# A Minibinder Against the Strands of a PqqD Family Protein

A lone glutamate sat among the largely hydrophobic strands of the binding site on the target, a PqqD family protein from Polynucleobacter. An 86-residue minibinder laid two helices across this surface. All structures and binding effects described here were computed, not measured, and may be mistaken.

Target sequence: MSNYYEINSPHVISESLGGETVIINLQTGTYHNLNGNSSRVWQALTRPVDLDTLVDAVRCAPPVQERPDLQRALAFFLESLLAQELVRIAIKPEQVESLDVIDLSSLELICESYTDMQDLLGLDPIHEVDPQAGWPNKIQTPPA

Starting binder: SSEEEFLKIARTYIKGIMEVFRQLYSFIKSNGFTSEKTIARFEKLLKKYLNQFLRDAKKKSEKVFKKLLKKLQKDVKKMMKDLLNQ

A model of the two together, with the target as the first chain:
Amino acid sequence: MSNYYEINSPHVISESLGGETVIINLQTGTYHNLNGNSSRVWQALTRPVDLDTLVDAVRCAPPVQERPDLQRALAFFLESLLAQELVRIAIKPEQVESLDVIDLSSLELICESYTDMQDLLGLDPIHEVDPQAGWPNKIQTPPA
Amino acid sequence: SSEEEFLKIARTYIKGIMEVFRQLYSFIKSNGFTSEKTIARFEKLLKKYLNQFLRDAKKKSEKVFKKLLKKLQKDVKKMMKDLLNQ
Repeated sequence: MSNYYEINSPHVISESLGGETVIINLQTGTYHNLNGNSSRVWQALTRPVDLDTLVDAVRCAPPVQERPDLQRALAFFLESLLAQELVRIAIKPEQVESLDVIDLSSLELICESYTDMQDLLGLDPIHEVDPQAGWPNKIQTPPA
Repeated sequence: SSEEEFLKIARTYIKGIMEVFRQLYSFIKSNGFTSEKTIARFEKLLKKYLNQFLRDAKKKSEKVFKKLLKKLQKDVKKMMKDLLNQ
């Protein structure tokens, strides 16, 4: 019994950028970047697919990858996407379709994740703003 | 439902935002403006607007998305102008 995975639409939105993929998760308030190899795997998840179908579709550039290593890398990647709610467990489709070949340059499958919290000074090219003291009335925990 | 309608609106605006970034990326690459400083500036701008999109999405208002997209187009035009003038 194997899980089927699919992109967590409509809460998850993805867009191509320079051979990579930017993902926005409106459910968790996060965004992500997939490297080129991960982007190619991601495209297969537009419909329900299980791990074995993904493994069968992947063609990796030399050096030759053994099937257990390929299976392990893809499984780890899928579980990472699931943990971040980027994919969900799908209902097994009535007819399982084969995938187009997924050409990978390596098994380096990278998803960088970011929250909507960030340092506004680092993103705004506006000039120095005199830093204010923090919010008033914050009580510090005494040192041990 | 109103949530489904808002998700359609959000999808439309993020696609527009990303199209502006695709145009800027293409401009950078085709003009050979590929220094580490320029790439870092591009990434910083992208992160700024993705973060603001996520914050604006919590407001569930199309009006804030329209303002965000207009500001992005202005900032991108300025960056392109700066790059042509260096």

The glutamate, target E15, formed a salt bridge with binder R22. Around it, the binder's helix 1 covered target I13 and L17, while helix 2 lay across target V22, I24 and Y31. Each mutant was made from the best design so far, the incumbent, and compared with it.

## Mutant 1: L50Y

L50Y was predicted to bind far worse. In helix 2, the leucine had nestled against target V22, I24 and Y31, whereas the mutant could not be placed reliably on the target. A tyrosine ring with its polar hydroxyl was probably too bulky for this hydrophobic patch.

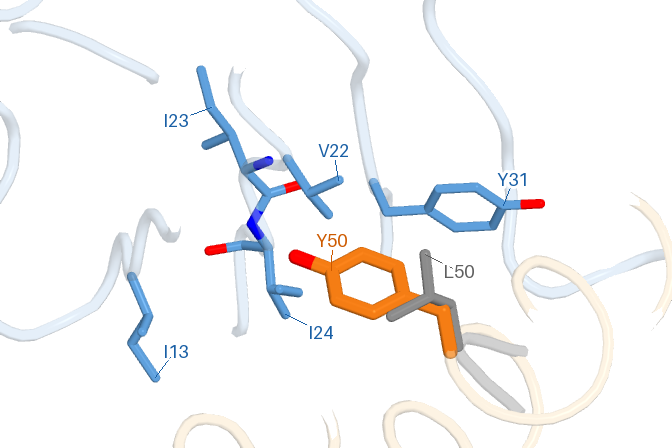
L50Y is laid onto the incumbent's pose, with the old side chain gray, the new one orange, and target residues including V22, I24 and Y31 blue. Dashes in these pictures mark polar contacts in a single prediction; some don't hold up in repeat predictions, and the text doesn't count them.

## Mutant 2: K15V+N51T

With K15V+N51T, computed binding went down. Binder K15 had only grazed target E15, and binder N51 had rested on target Y31; the new contacts were uncertain. Valine and threonine both branch at the β-carbon, which tends to disfavor helices, so either edit could have contributed.

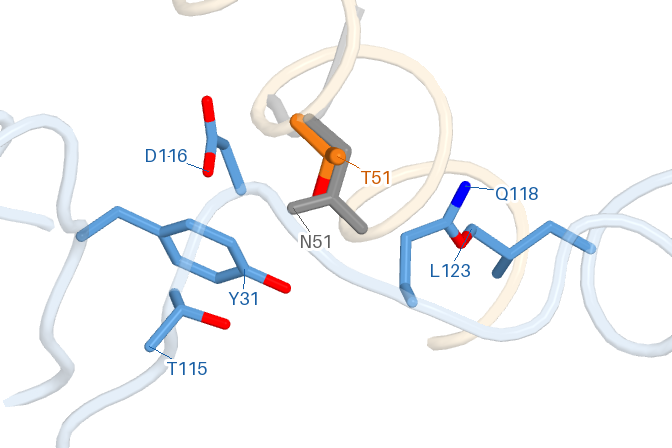
N51T is overlaid on the incumbent's pose near target Y31, T115 and D116.

## Mutant 3: R22I+K48L

Predicted affinity decreased for R22I+K48L. Besides pairing with target E15, binder R22 had donated a hydrogen bond to the backbone of target S16, and isoleucine can do neither. Binder K48 had made no lasting contact. The arginine was thus the likelier loss, although no dependable model of the mutant complex emerged.

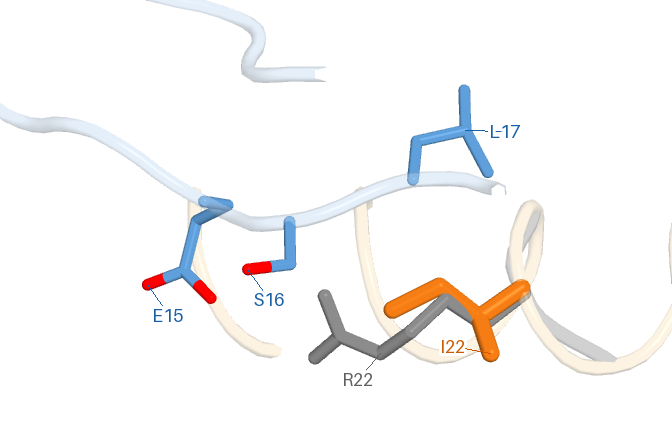
R22I is shown on the incumbent's pose beside target E15, S16 and L17.

## Mutant 4: F21Y+Y25S

F21Y+Y25S sent computed binding sharply down. In helix 1, Y25 had covered target L17 and G18, while F21 had just brushed L17. The mutant's position was unresolved. Serine may have been too small to replace the ring's cover, but the hydroxyl added at binder position 21 could also have mattered.

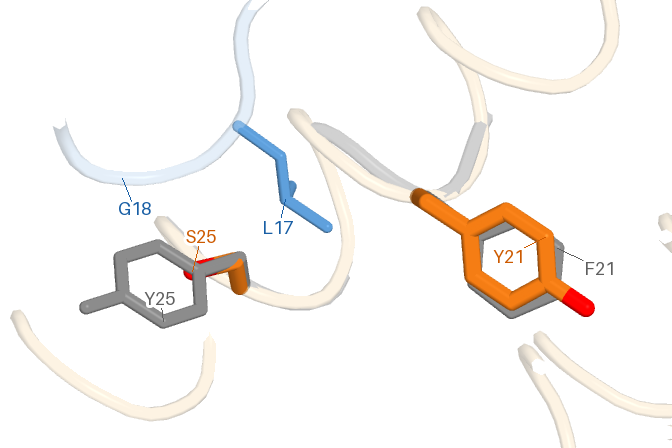
F21Y+Y25S is superimposed on the incumbent's pose with target L17 and G18.

## Mutant 5: L7K+L46K

The mutant L7K+L46K was predicted to bind worse. Binder L7 had leaned on target L26, and binder L46 had lain at the fringe of target L17. Both edits put a charge near a target leucine, but without a trustworthy structure or separate edits, neither lysine could be singled out.

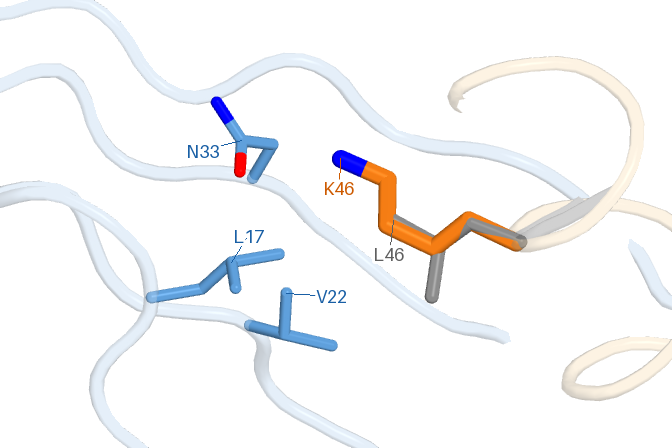
L46K appears on the incumbent's pose among target L17, V22 and N33.

## Mutant 6: L46F+K47W

A large decrease in predicted affinity followed L46F+K47W. Binder K47 had stretched along target Y31 and Y114, next to the light contact between binder L46 and target L17. Where the new rings would settle was unclear. Adjacent bulky aromatics may have kept helix 2 from seating against the strands.

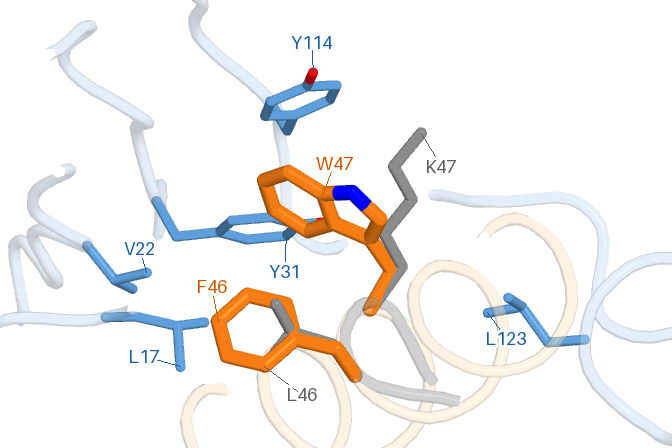
L46F+K47W is laid onto the incumbent's pose near target L17, V22, Y31 and Y114.

## Mutant 7: F42H+L54G

F42H+L54G was predicted to bind much worse. Binder F42 had pressed against target L17, and binder L54 against target G29, T30 and Y31. No convincing bound arrangement remained. Histidine is more polar than phenylalanine, and glycine removes a side chain and loosens helices, so both edits plausibly weakened the grip of helix 2.

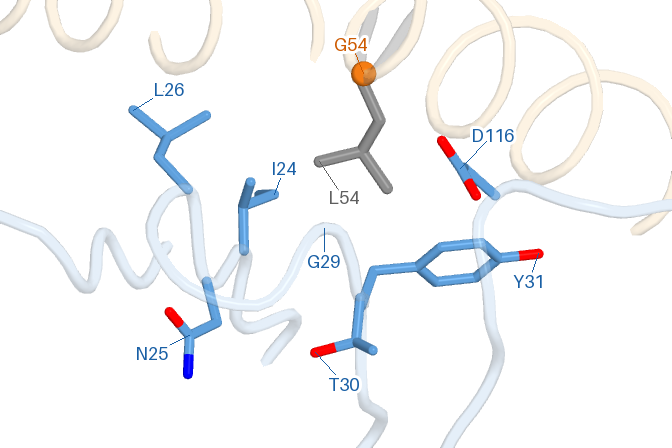
L54G is overlaid on the incumbent's pose facing target I24, G29, T30 and Y31.

## Mutant 8: I14W+L54H

Computed binding went down steeply with I14W+L54H. Binder I14 had sat against target I13 and I24, and binder L54 against the strand from target G29 to Y31. The replacements' contacts could not be assigned. Tryptophan may have been oversized, histidine too polar, or both.

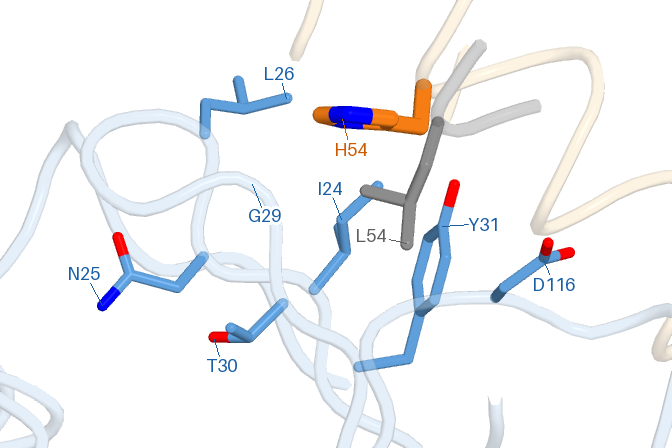
L54H is shown with target I24, G29, T30 and Y31.

## Mutant 9: L7T+L54Y

For L7T+L54Y, predicted affinity decreased greatly. The edits replaced the leucine touching target L26 and the one lying across target G29, T30 and Y31, leaving the binder's placement in doubt. Binder position 54 had now been changed in three very unfavorable pairs, which suggested a close fit for leucine without isolating it.

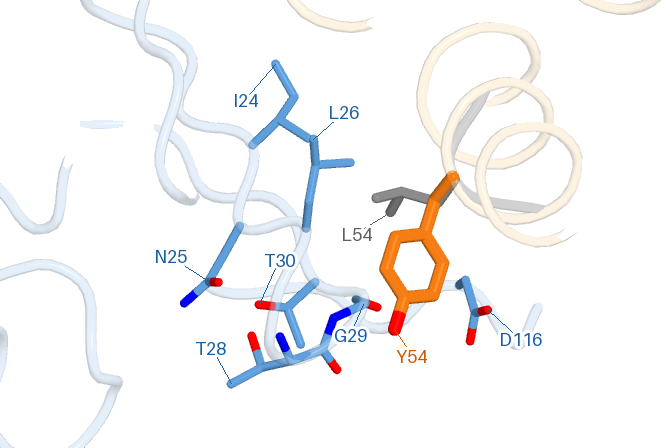
L54Y is superimposed on the incumbent's pose near target I24, L26, G29 and T30.

## Mutant 10: F53A

The single edit F53A lowered computed binding. The ring had reached from helix 2 to target I24, a distance that alanine's methyl group was unlikely to span. Lost hydrophobic packing was the simplest reading, though the mutant complex was too uncertain to confirm it.

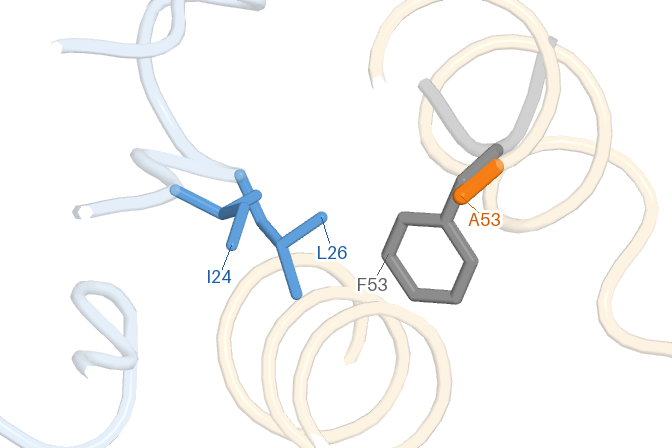
F53A appears on the incumbent's pose beside target I24 and L26.

## Mutant 11: R11M+L54I

R11M+L54I was predicted to bind far worse. Binder R11 had hydrogen-bonded to the backbone of target P10 and rested on target I13; the mutant had no well-defined position. Methionine could not donate that bond, while β-branched isoleucine may have fitted target G29, T30 and Y31 less well than leucine. The effects were not separated.

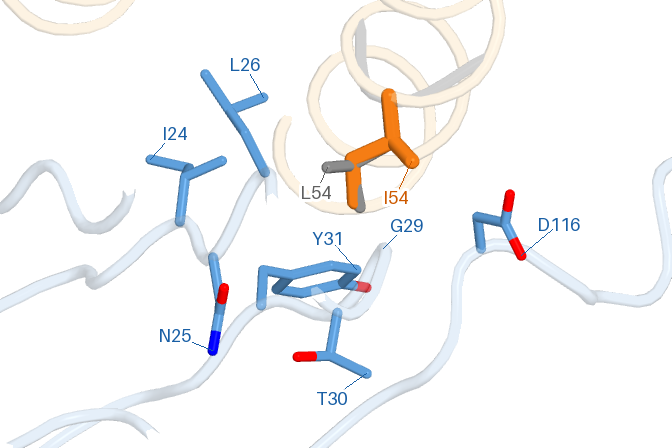
L54I is laid onto the incumbent's pose against target I24, G29, T30 and Y31.

## Mutant 12: Y25F+R55K

Predicted affinity decreased with Y25F+R55K. Binder Y25 had lain over target L17 and G18, and binder R55 had only skimmed target D116. Both edits were conservative, and with no reliable new contacts to inspect, the decrease went unexplained. The starting design remained the incumbent.

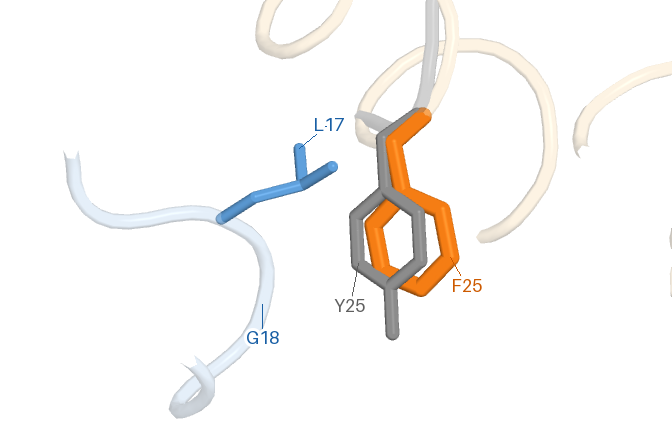
Y25F is overlaid on the incumbent's pose next to target L17 and G18.

## Mutant 13: R11E

R11E was predicted to bind far better, and the mutant became the incumbent. The glutamate in helix 1 kept the contact with target I13 but gave up the hydrogen bond to target P10, and the binder shifted on the target. That bond was evidently dispensable, which pointed toward L54I as the problem in mutant 11.

The local contacts did not explain the gain, since no salt bridge appeared at this position. Reversing the charge or shortening the side chain may have allowed a better overall seating.

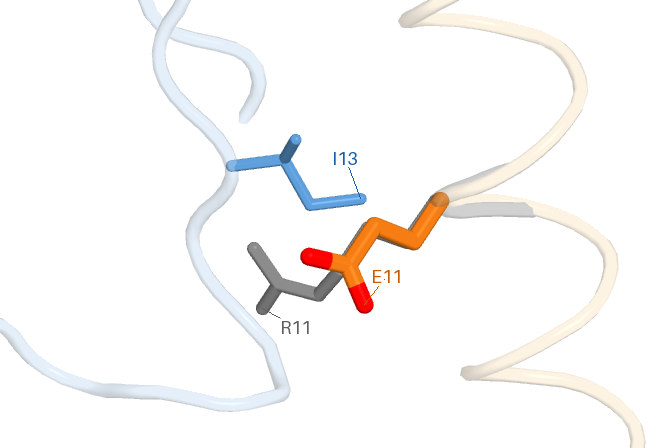
R11E is shown beside target I13, with the previous binder laid onto the new pose.

## Mutant 14: Y25E+L50F

Against the new incumbent, Y25E+L50F lowered computed binding. Binder Y25 had covered target L17, G18 and P142, but glutamate scarcely reached L17 and G18. Binder F50 kept the leucine's contacts with target V22 and Y31 and added I24. The binder also moved, and its K58 lost a salt bridge to target D116. Either the missing aromatic cover or displacement by the larger F50 could have been responsible.

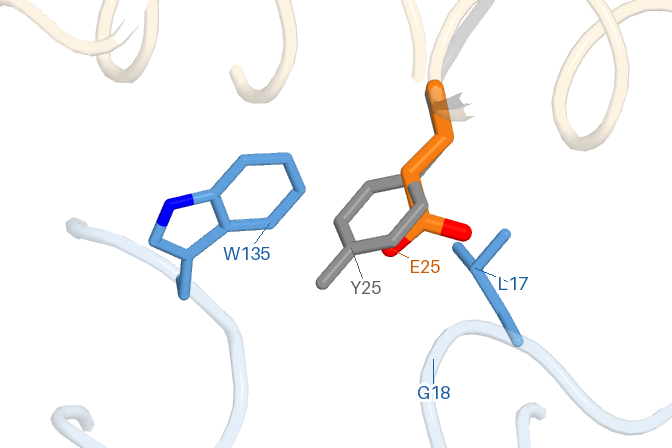
Y25E is shown with target L17, G18 and W135, with the incumbent laid onto the mutant's pose.

## Mutant 15: K29E+L46K

Predicted affinity increased with K29E+L46K, and both edits were carried forward alongside R11E. Binder K29 and L46 had touched A144 and I139, respectively, in the target's C-terminal tail. After another shift of the binder, its E29 had no steady partner and its K46 only brushed target L17 and N33.

These sparser contacts offered no clear reason for the gain. L46K had also appeared in the unfavorable mutant 5, so either L7K had been the liability there or the lysine's effect depended on its background.

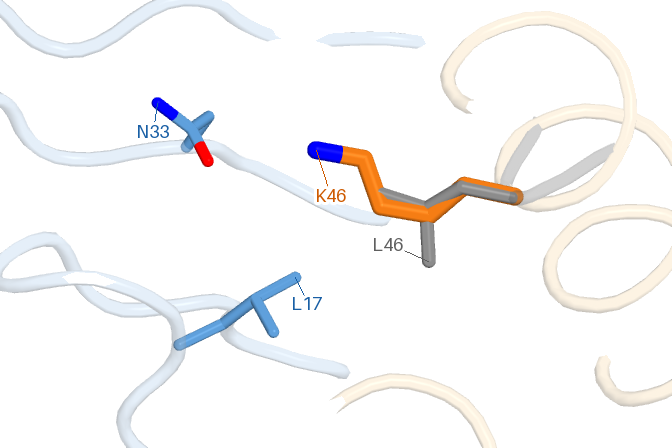
L46K is shown near target L17 and N33, with the previous binder superimposed on the new pose.

## Mutant 16: I14F+I28M

With I14F+I28M, computed binding went up, and this mutant took over as incumbent. Binder F14 retained the isoleucine's contacts with target I13 and I24 and extended to S14, E15 and V22. Elsewhere, binder L54 gained contact with target I24, while binder K15 lost a salt bridge to target E15.

Binder position 28 made no persistent contact before or after, so I14F was the likelier contributor, though it was not tested alone. A flat phenyl ring seemed to suit these strands, where the larger tryptophan of mutant 8 may not have fitted.

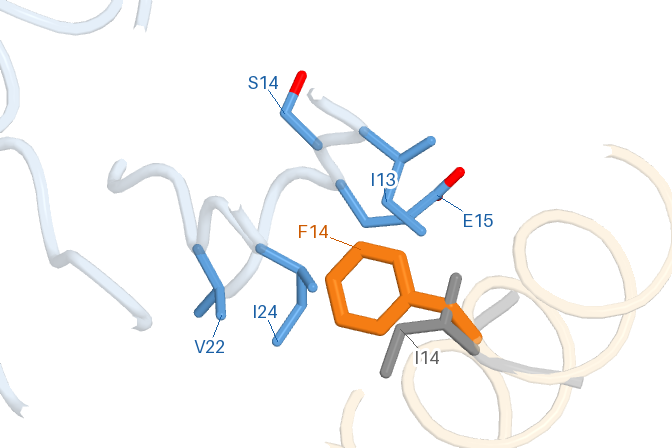
I14F is shown among target I13, S14, E15, V22 and I24.

## Mutant 17: N51K+L54H

N51K+L54H brought a large decrease in predicted affinity. Binder L54 had spanned target I24, G29, T30 and Y31, of which histidine kept only G29. Binder position 51 moved its contact from target D116 to D119. Nearby, binder L50 lost target Y31 and binder R55 lost its packing against target D116. The polar ring probably unsettled this part of helix 2, although the lysine may have contributed.

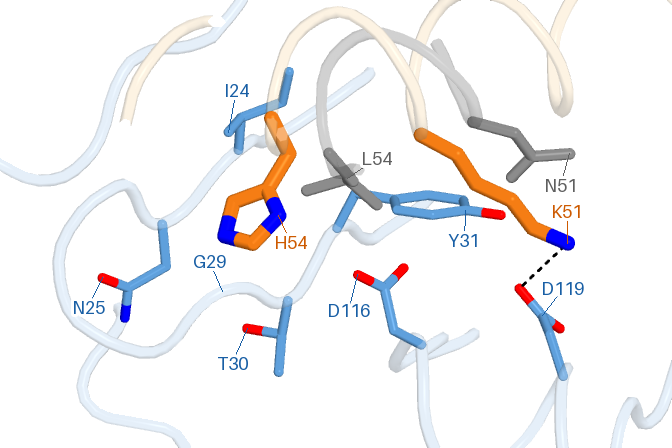
N51K+L54H is shown with target I24, G29, Y31, D116 and D119.

## Mutant 18: L7M

L7M left computed binding essentially unchanged, and the incumbent stayed. By this stage binder L7 lay against target loop residues P10 and H11, and methionine made the same contacts. One hydrophobic side chain of this size apparently served as well as the other.

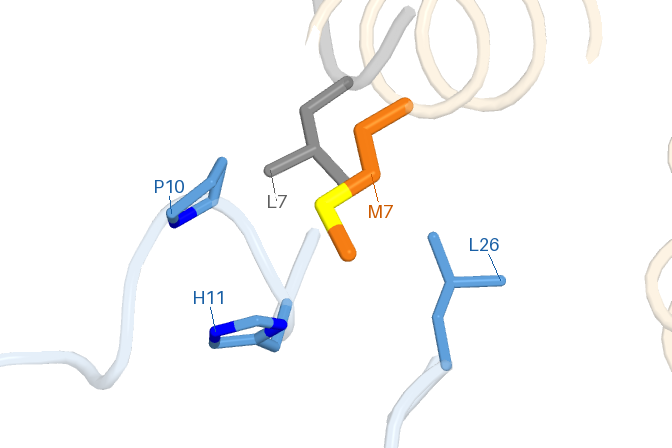
L7M is shown beside target P10, H11 and L26.

## The resulting design

The best design was mutant 16, which carried R11E+I14F+I28M+K29E+L46K and was predicted to bind far better than the start.

Final binder: SSEEEFLKIAETYFKGIMEVFRQLYSFMESNGFTSEKTIARFEKLKKKYLNQFLRDAKKKSEKVFKKLLKKLQKDVKKMMKDLLNQ

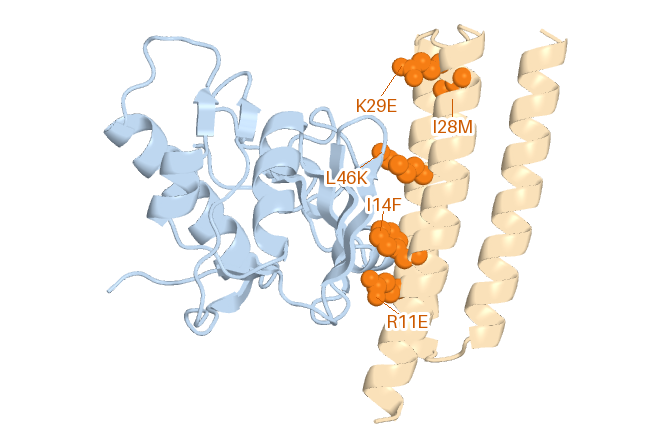
The whole final complex is shown with the target pale blue, the binder pale orange, and the side chains that differ from the start as orange spheres.

## What this target wants from a binder

The predictions favored a closely fitted hydrophobic face over the target's strands. On helix 1, this meant phenylalanine at position 14 over target I13, V22 and I24, methionine at 18 against target L17 and V22, and tyrosine at 25 over target L17 and G18. On helix 2, it meant leucines at 50 and 54 beside target Y31, with phenylalanines at 42 and 53 on target L17 and I24, respectively.

Among polar residues, the predictions favored arginine at binder position 22, to engage target E15 and the S16 backbone, and glutamate over arginine at 11, the only gain traced to a single edit. Binder R55 supplied a salt bridge to target D116 in the final model, and binder position 7 accepted leucine or methionine.

The clearest things to avoid were tyrosine at binder position 50 and alanine at 53. Every mutant that replaced binder R22, Y25, N51 or L54 was also predicted to bind worse, and far worse for L54, although each of them carried a second edit.